# Charge and shape on the surface of a PilZ domain

How does a small helical protein hold on to a surface where arginine and lysine lie beside methionine and phenylalanine? Charged groups are already comfortable in water, so a partner must repay them for the water it displaces, while also fitting their nonpolar neighbours. That is the problem posed by our target, a PilZ domain protein from Paraurantiacibacter namhicola.

Here is the target: MAQTGNHTSMASMPTGFDSHQEMSASVDQRGAERFTPMMRTAKLVARRGEMLCVVRDISDTGVAVKLFHPLPDQKALALEMADGTRHGLLPVWQSGERAGFRFAGEVDLAELIAGVGNMPRRPLRLNIRFGVELVDCQGKHMAEIRNISQQGASVVTSYRLSIDQRLRVQAETLPELEANVRWRHEDTYGLVFDDVLTFAQLARLAAQVQAFPLEFR

And here is our starting minibinder, 63 residues long: MSEEDLDYFLNDLQAFVEAIQESPDDDDREFIREFLKRLSPEFKKYLKDNNPELYEILISYLR

The predicted pose of the binder on its target:
């Protein structure tokens, strides 16, 4: 049972600070960075695909996350933070909706935390591919998503779309999505959703698309 | 804090709440309680005015 360094151990440490609270008008305390409790969205990248998680505890040796679905296999992964940096992970434990990892290489904890706080963050994008239908006034047209975020997606289609064109995006795994064409490059189009997906919606639809288990045991 | 930084912070907070809502544990509850204690009255009002559903979920952990 991997009860070590897990949430209980990290939660008992005297720090309650994370970099998310740095910009709050009322939050002014920053603890030393041994193990830092936090709530930070992140991406897990593995051979079998990409997944979303929430970082709950971080140190220079490891990270613990909260999951939206079980991890498919415990193999080497990478943690991608919102600034796009990736850090190799080795699985240590998984218990319920939580998982703990050790960093495979050296990390600078201050830079890992400050990178998110000091540099422009970007929406997390999942590089997953699946077929969709784009629906406009002319009918439905086949396309393939190449990446997706909470705010939009990149799709490939031979059907010609115009900038600012409005569409519905349909697939078995998607909620009802309305979108606007934001950019075009050759047969690739950037879509922006009218209503953003929630993080949980995106996490679970990605698991469905990649045929990962959805229920914890 | 820029509007963009605030938006990312709110997204992180929303994602955290979504991750725990089915099965929050004691560590999750304590984290929320400490988080709410440290927020300014101005930021609590901002949440209440701009994200009322999220605000209601968060304060439910105080009960």
């Amino acid at each position: 049972m991997a009860q070590t360094g897990n949430h209980t151990s990290m939660a008992s440490m005297p720090t309650g600070f994370d970099s998310h609270q740095e910009m709050s008008a009322s939050v002014d305390q920053r603890g030393a960075e041994r193990f830092t409790p936090m709530m930070r969205t992140a991406k897990l990248v593995a051979r079998r695909g990409e997944m979303l998680c929430v970082v709950r505890d971080i140190s220079d040796t490891g990270v613990a996350v909260k999951l939206f679905h079980p991890l498919p296999d415990q193999k080497a992964l990478a943690l991608e933070m919102a600034d796009g940096t990736r850090h190799g992970l080795l699985p240590v434990w998984q218990s319920g909706e939580r998982a703990g990892f050790r960093f495979a290489g050296e990390v600078d904890l201050a830079e890992l935390i400050a990178g998110v706080g000091n540099m422009p963050r970007r929406p997390l994008r999942l590089n997953i591919r699946f077929g969709v239908e784009l629906v406009d006034c002319q009918g439905k047209h086949m396309a393939e998503i190449r990446n997706i975020s909470q705010q939009g997606a990149s799709v490939v289609t031979s059907y010609r779309l115009s900038i600012d064109q409005r569409l519905r995006v349909q697939a078995e795994t998607l909620p009802e999505l309305e979108a606007n064409v934001r950019w075009r490059h050759e047969d690739t189009y950037g879509l922006v959703f009218d209503d953003v997906l929630t993080f949980a919606q995106l996490a679970r639809l990605a698991a469905q698309v990649q045929a990962f288990p959805l229920e914890f045991r | 804090m820029s509007e963009e930084d605030l938006d990312y912070f709110l997204n992180d907070l929303q994602a955290f709440v979504e991750a725990i809502q089915e099965s929050p544990d004691d560590d999750d509850r304590e984290f929320i309680r400490e988080f709410l204690k440290r927020l300014s009255p101005e930021f609590k009002k901002y949440l209440k005015d701009n994200n009322p559903e999220l605000y209601e979920i968060l304060i439910s952990y105080l009960r």

Every structure and binding effect we discuss is computed, and none is measured. Each variant is made from, and compared with, the best design so far, which we call the template. Substitutions always refer to the binder.

## The edges of the site

We begin with N11D/L13M/R38K/K44R, and predicted affinity falls steeply. In the template, N11 on the first helix hydrogen-bonds to target Q150, L13 rests on target M39, R38 grazes target S26, and K44 has no lasting contact. The substitutions look mild, yet the variant cannot be placed reliably on the target, and the old contacts do not tell us why.

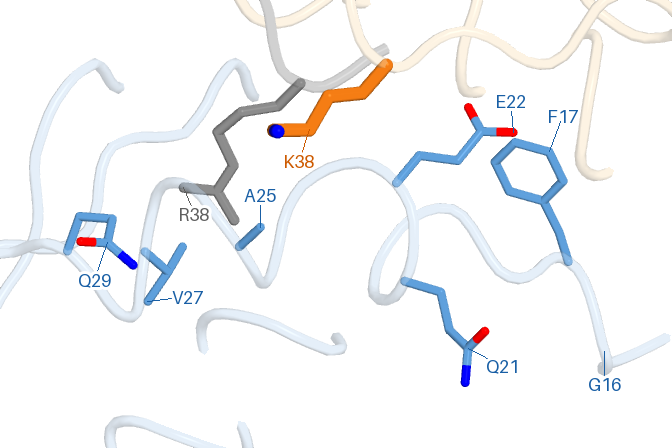
R38K near target F17, Q21 and E22, with the old side chain gray, the new one orange and target residues blue, as in all the close-ups. These views use one predicted model apiece and draw its polar contacts as dashes; the text goes by what most predictions agree on, which may be fewer bonds.

With S2T/N11D/E34D/R38K, predicted affinity again falls a long way. The binder shifts: D11 lacks the bond to target Q150, and F35 leaves target M39, although F16 gains target V54. T2 and K38 only brush the target's N-terminal region, and position 34 stays out of contact. The lost interactions may outweigh the gain.

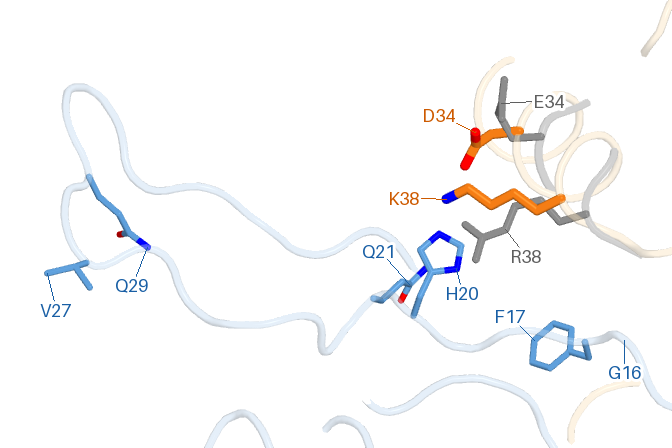
R38K and E34D, with target G16, F17, H20 and Q21.

## The face of the first helix

Next comes S2G/A15K/E18D/D28P, with a large fall in predicted affinity. No dependable complex emerges. S2 is free of the target in the template, but A15 lies against target F199, E18 hydrogen-bonds to the backbone of target F199 and A200, and D28 pairs with target R56, K66 and R98. Proline removes that last charge and may distort the second helix, while lysine may crowd the snug site at 15.

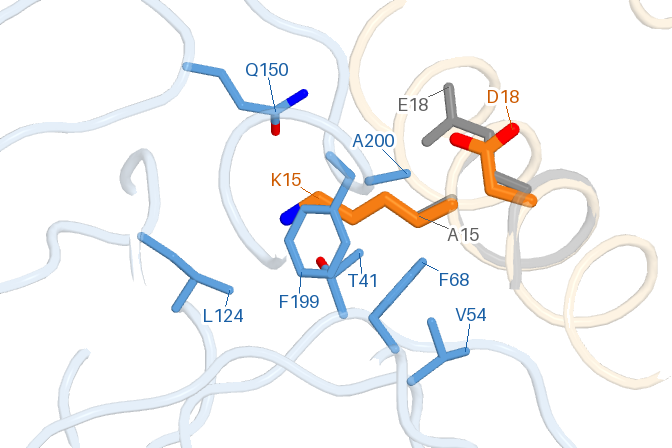
A15K and E18D laid onto the template's pose, near target F68, F199 and A200.

Y8Q/D12A/E18M/F35W also makes predicted affinity fall sharply, and leaves the binding mode unresolved. The template's D12 forms salt bridges with target R40 and R121 and hydrogen bonds with target T41. Alanine can supply none of this, nor can methionine replace the carboxylate of E18. The packing of Y8 around target R121 and of F35 on target M39 is also at stake, so blame is hard to assign.

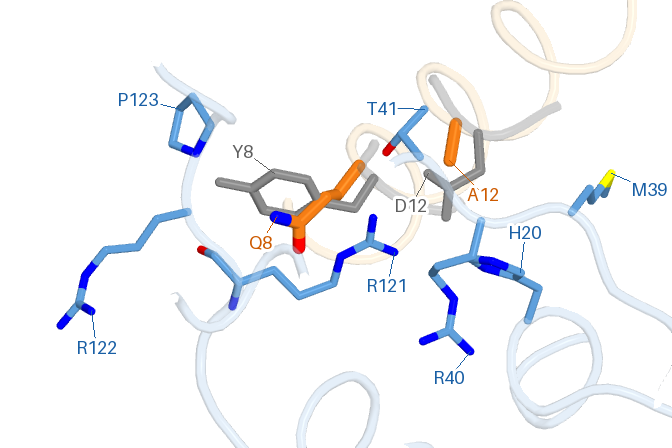
Y8Q and D12A laid onto the template's pose, near target R40, T41 and R121.

For F9Y/A19Y/D25P/F35V, predicted affinity falls far below the template's. With no trustworthy model, we reason from the old contacts. F9 lies on target H20 and M39, and A19 against target K66 and F68, where tyrosine may be too bulky. Proline cannot make the salt bridge from D25 to target R98, and valine may not reach target M39 as F35 does.

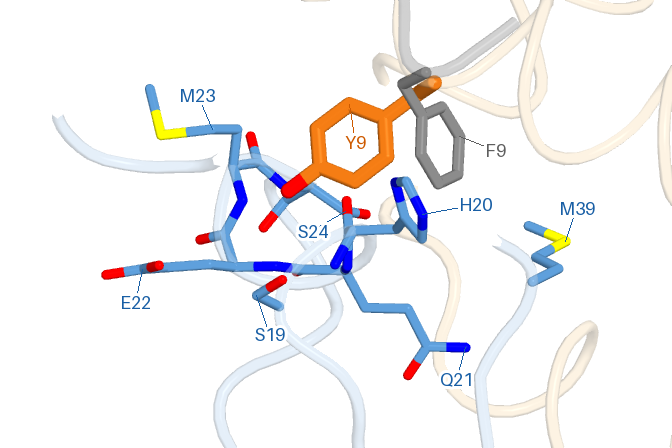
F9Y laid onto the template's pose, near target H20 and M39.

## The acidic loop and the flanking arginines

Now take F9L/N11D/S23D/R38T: predicted affinity rises. The binder settles differently, with L9 against target P14 and T15, and the backbone of T38 hydrogen-bonded to that of target D18. D11 and D23 give up the bonds to target Q150 and E97, and Y8 and F31 lose some packing. In exchange, D12 meets target M39, while D27 pairs with target R56 and leans on target R98.

The gain may come from this resettling, though no single substitution can claim it. We also learn that N11D can be tolerated, which casts some suspicion on R38K, the other change shared by the first two variants. This variant becomes the template.

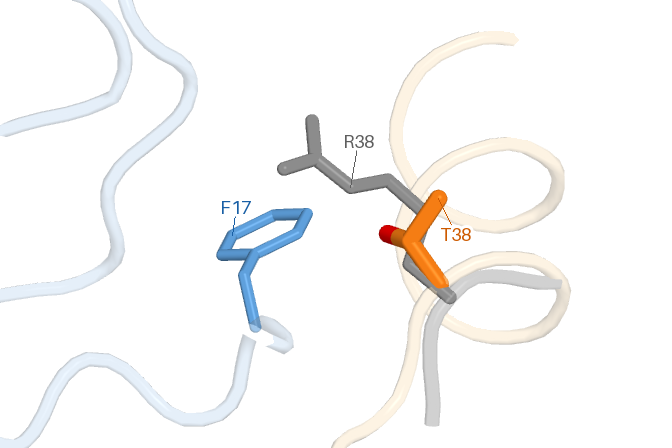
R38T near target F17, with the old binder laid onto the new pose.

Adding Y8D/L13M/D26E/D27E, we find that predicted affinity rises. D8 keeps the tyrosine's backbone hydrogen bond and packing with target R121 and adds a salt bridge, a plausible source of the gain. M13 still covers target M39, and E26 points away from any steady partner. E27 keeps target R98 but lets go of target R56, and as the binder shifts, F35 picks up target M38. We carry all four substitutions into the new template.

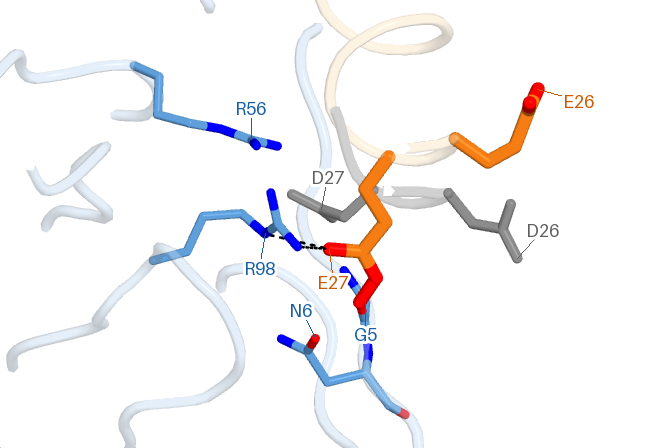
D27E and D26E, with target R56 and R98.

Predicted affinity falls heavily for D8E/D12N/E18M/D25I, and no convincing complex is found. E8 keeps its charge, but the other substitutions neutralize the groups that meet target R40 and R121, the backbone of target F199 and A200, and target R98. Asparagine has nearly the shape of aspartate, yet cannot form a salt bridge. Losing so much charge probably matters on this basic surface.

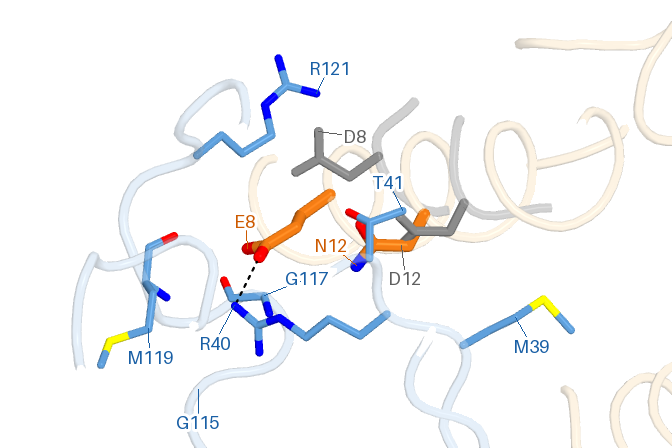
D12N and D8E, with target R40, T41 and R121.

## Where the helices meet nonpolar side chains

The variant E4M/D8L/A15E/F31Y brings a steep fall in predicted affinity. Its position on the target is uncertain. In the template, E4 touches target P120, and F31 lies across target P37, M39 and R56. Leucine at 8 forfeits the salt bridge to target R121, while glutamate at 15 would press a larger, charged group against target F199. Extra negative charge, it seems, needs a suitable place.

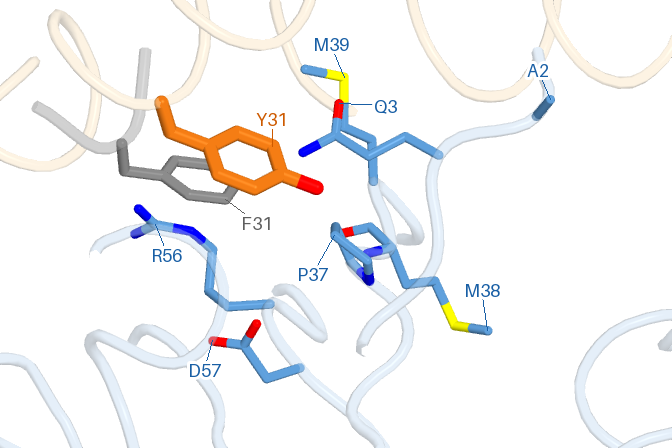
F31Y, with target P37, M38, M39 and R56.

When we make L9V/A15M/Q21E/F35V, predicted affinity falls markedly, with no reliable arrangement to inspect. L9 only skims target M39, and Q21 rests on target R204. Methionine would suit the chemistry of target F199, so if position 15 is responsible, size is the likelier problem. Valine at 35 also offers much less surface to target M38 and M39.

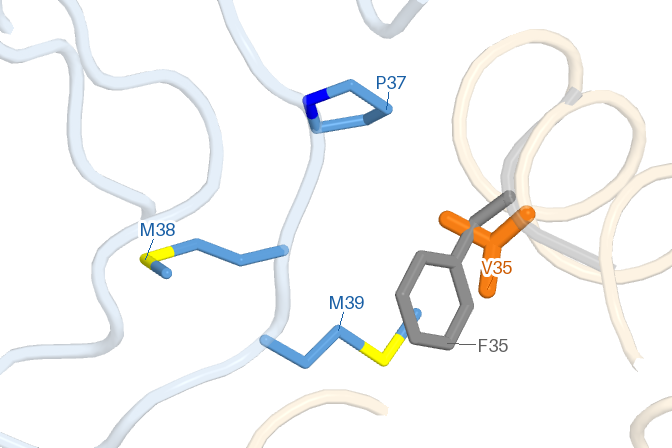
F35V laid onto the template's pose, near target P37, M38 and M39.

A15M/E18D/I20V/D28E gives another large fall in predicted affinity, and the complex is poorly defined. Every charge is preserved, and I20 has only a glancing contact with target K66 to lose. But D18 may fall short of the target backbone at F199 and A200, and E28 may overshoot its place among target R56, K66 and R98, close to the repelling target E97. The bulkier residue at 15 remains a suspect too.

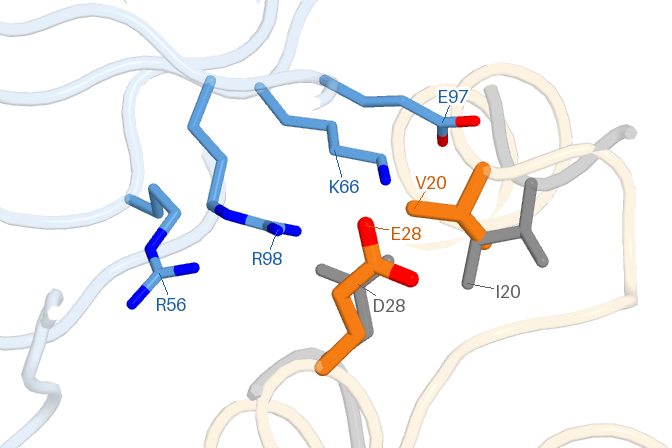
D28E and I20V laid onto the template's pose, near target R56, K66, E97 and R98.

With D12S/A15M/D25L/D28Y, predicted affinity falls drastically. Again no secure binding mode appears. The variant removes the aspartates that pair with target R40 and R121 on one side and target R56, K66 and R98 on the other. Serine and tyrosine can hydrogen-bond but offer no countercharge, and methionine once more replaces the small contact with target F199.

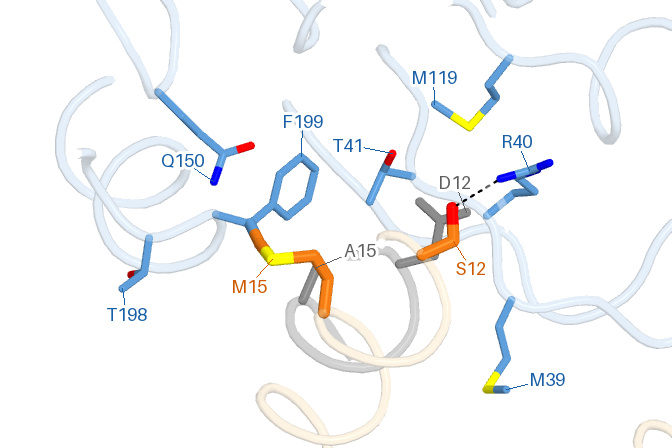
D12S and A15M, with target R40, T41 and F199.

## The second helix and the central strands

Turning to D8Y/M13L/F31Y/F43V, we see predicted affinity hold about level. Y8 keeps the backbone bond and packing with target R121 without the salt bridge, so that bridge is not indispensable. L13 still meets target M39, and position 43 remains outside the interface. Y31 retains the ring's packing and adds a hydrogen bond to the backbone of target R56. As the binder moves, D28 loses target R56 and F35 loses target M38. Gains and losses may cancel, and we keep the template.

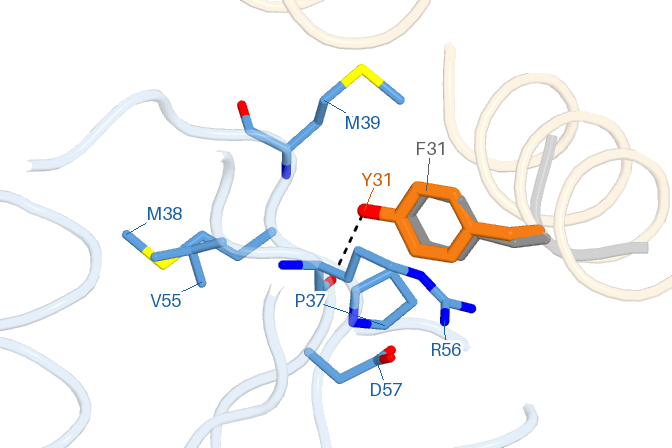
F31Y near target P37, M39 and R56, with the old binder laid onto the new pose.

F16L/E18L/A19V/F31W makes predicted affinity fall a great deal, and yields no credible complex. The template's F16 spans target M39, V54, R56 and K66, an area that leucine probably covers less well. L18 cannot hydrogen-bond through its side chain to the target backbone. Valine and tryptophan add bulk where A19 meets target K66 and F68 and where F31 meets target P37, M39 and R56.

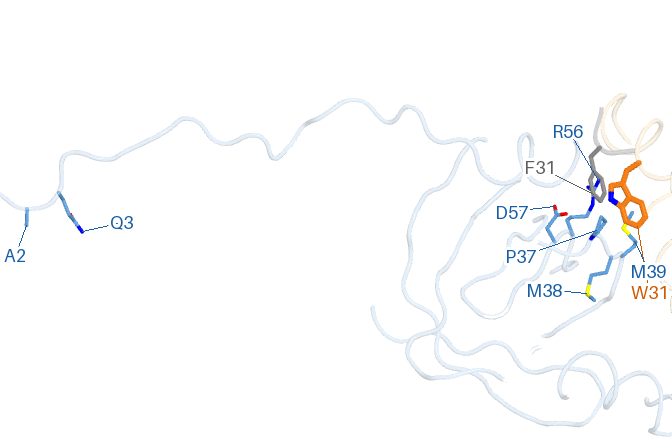
F31W, with target P37, M38, M39 and R56.

In M13L/A19S/Q21Y/D25N, predicted affinity falls substantially. L13 keeps target M39, and S19 even adds hydrogen bonds to target K66 while preserving its packing. However, Y21 leaves target R204, and N25 lacks the salt bridge to target R98. In the shifted complex, that arginine also loses its pairing with D28 and its packing with E27. The new hydrogen bonds apparently cannot make up for these losses.

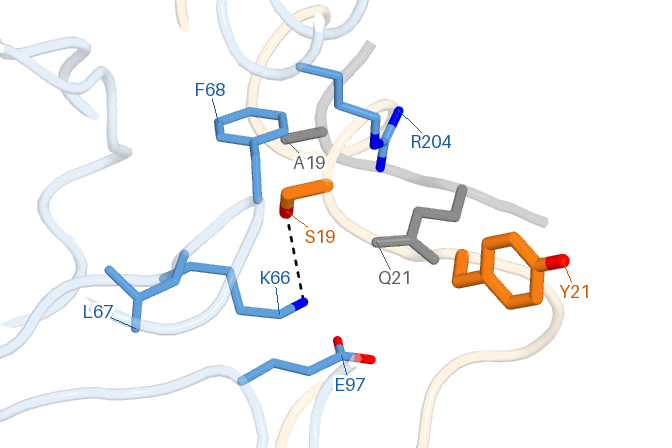
A19S and Q21Y, with target K66, F68 and R204.

## The outer anchors

For E18D/E27R/F35I/T38A, the fall in predicted affinity is large. D18 touches target A200 but no longer makes the backbone hydrogen bonds, consistent with insufficient reach. R27 gains a backbone hydrogen bond with target R56, yet puts a positive charge beside target R98, where there was a salt bridge. In the altered pose, I35 trades target M38 for target F17, A38 brushes target Q21, and binder Q21 meets target F216. The polar changes are the likeliest explanation.

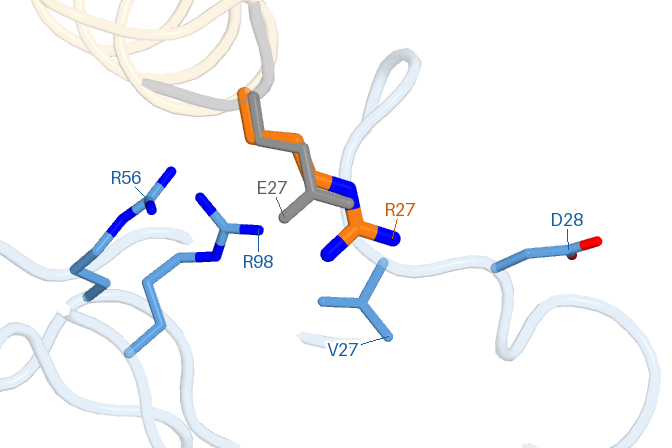
E27R near target R56 and R98, with the old binder laid onto the new pose.

D12E/E18Q/I20F/F35L sees predicted affinity fall sharply, with no well-supported placement. Glutamate keeps the charge at 12, but its extra length may upset the fit among target R40, T41 and R121. Glutamine keeps the length at 18 but loses the charge facing the target backbone. Meanwhile, position 20 grows beside target K66, and position 35 loses its ring over target M38 and M39. Any of these could contribute.

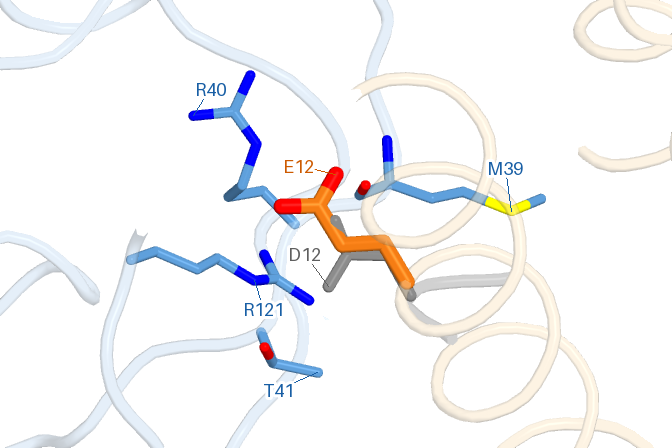
D12E laid onto the template's pose, near target M39, R40, T41 and R121.

## What this surface asks for

Our best design carries F9L/N11D/S23D/R38T together with Y8D/L13M/D26E/D27E. Its predicted affinity is above that of the starting design, and its interface is modelled with confidence.

Its sequence is: MSEEDLDDLLDDMQAFVEAIQEDPDEEDREFIREFLKTLSPEFKKYLKDNNPELYEILISYLR

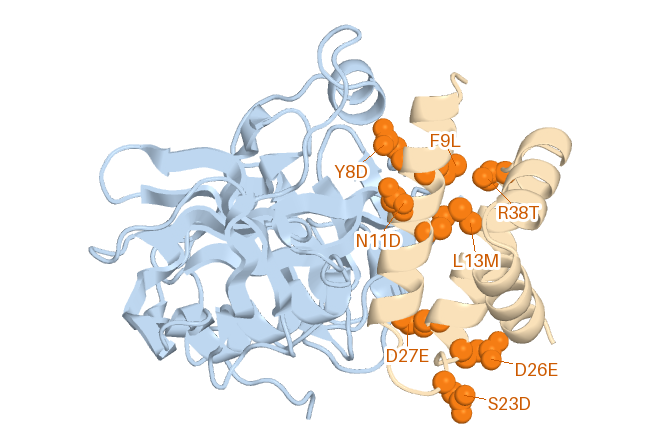
The final complex, with the target pale blue, the binder pale orange and side chains that differ from the start shown as orange spheres.

Because substitutions always come in groups, the lessons for individual positions are inferences. The predictions favor carboxylates of the right length: D12 at target R40, T41 and R121, E18 at the backbone of target F199 and A200, and D28 among target R56, K66 and R98. D25 and an acid at 27 complete the set around target R98. Beside target R121, position 8 accepts aspartate or tyrosine.

Between these charges, the models favor nonpolar cover for target M39 and its neighbours: phenylalanine at 16 and 35, methionine or leucine at 13, and phenylalanine or possibly tyrosine at 31. They favor alanine at 15 and 19, where the binder lies close to target F199 and F68.

What the predictions discourage is neutralizing the acids at 12, 18, 25 and 28, changing side-chain length at 12, 18 or 28, facing target R98 with a positive charge, crowding the alanine sites, or trimming the central aromatic rings.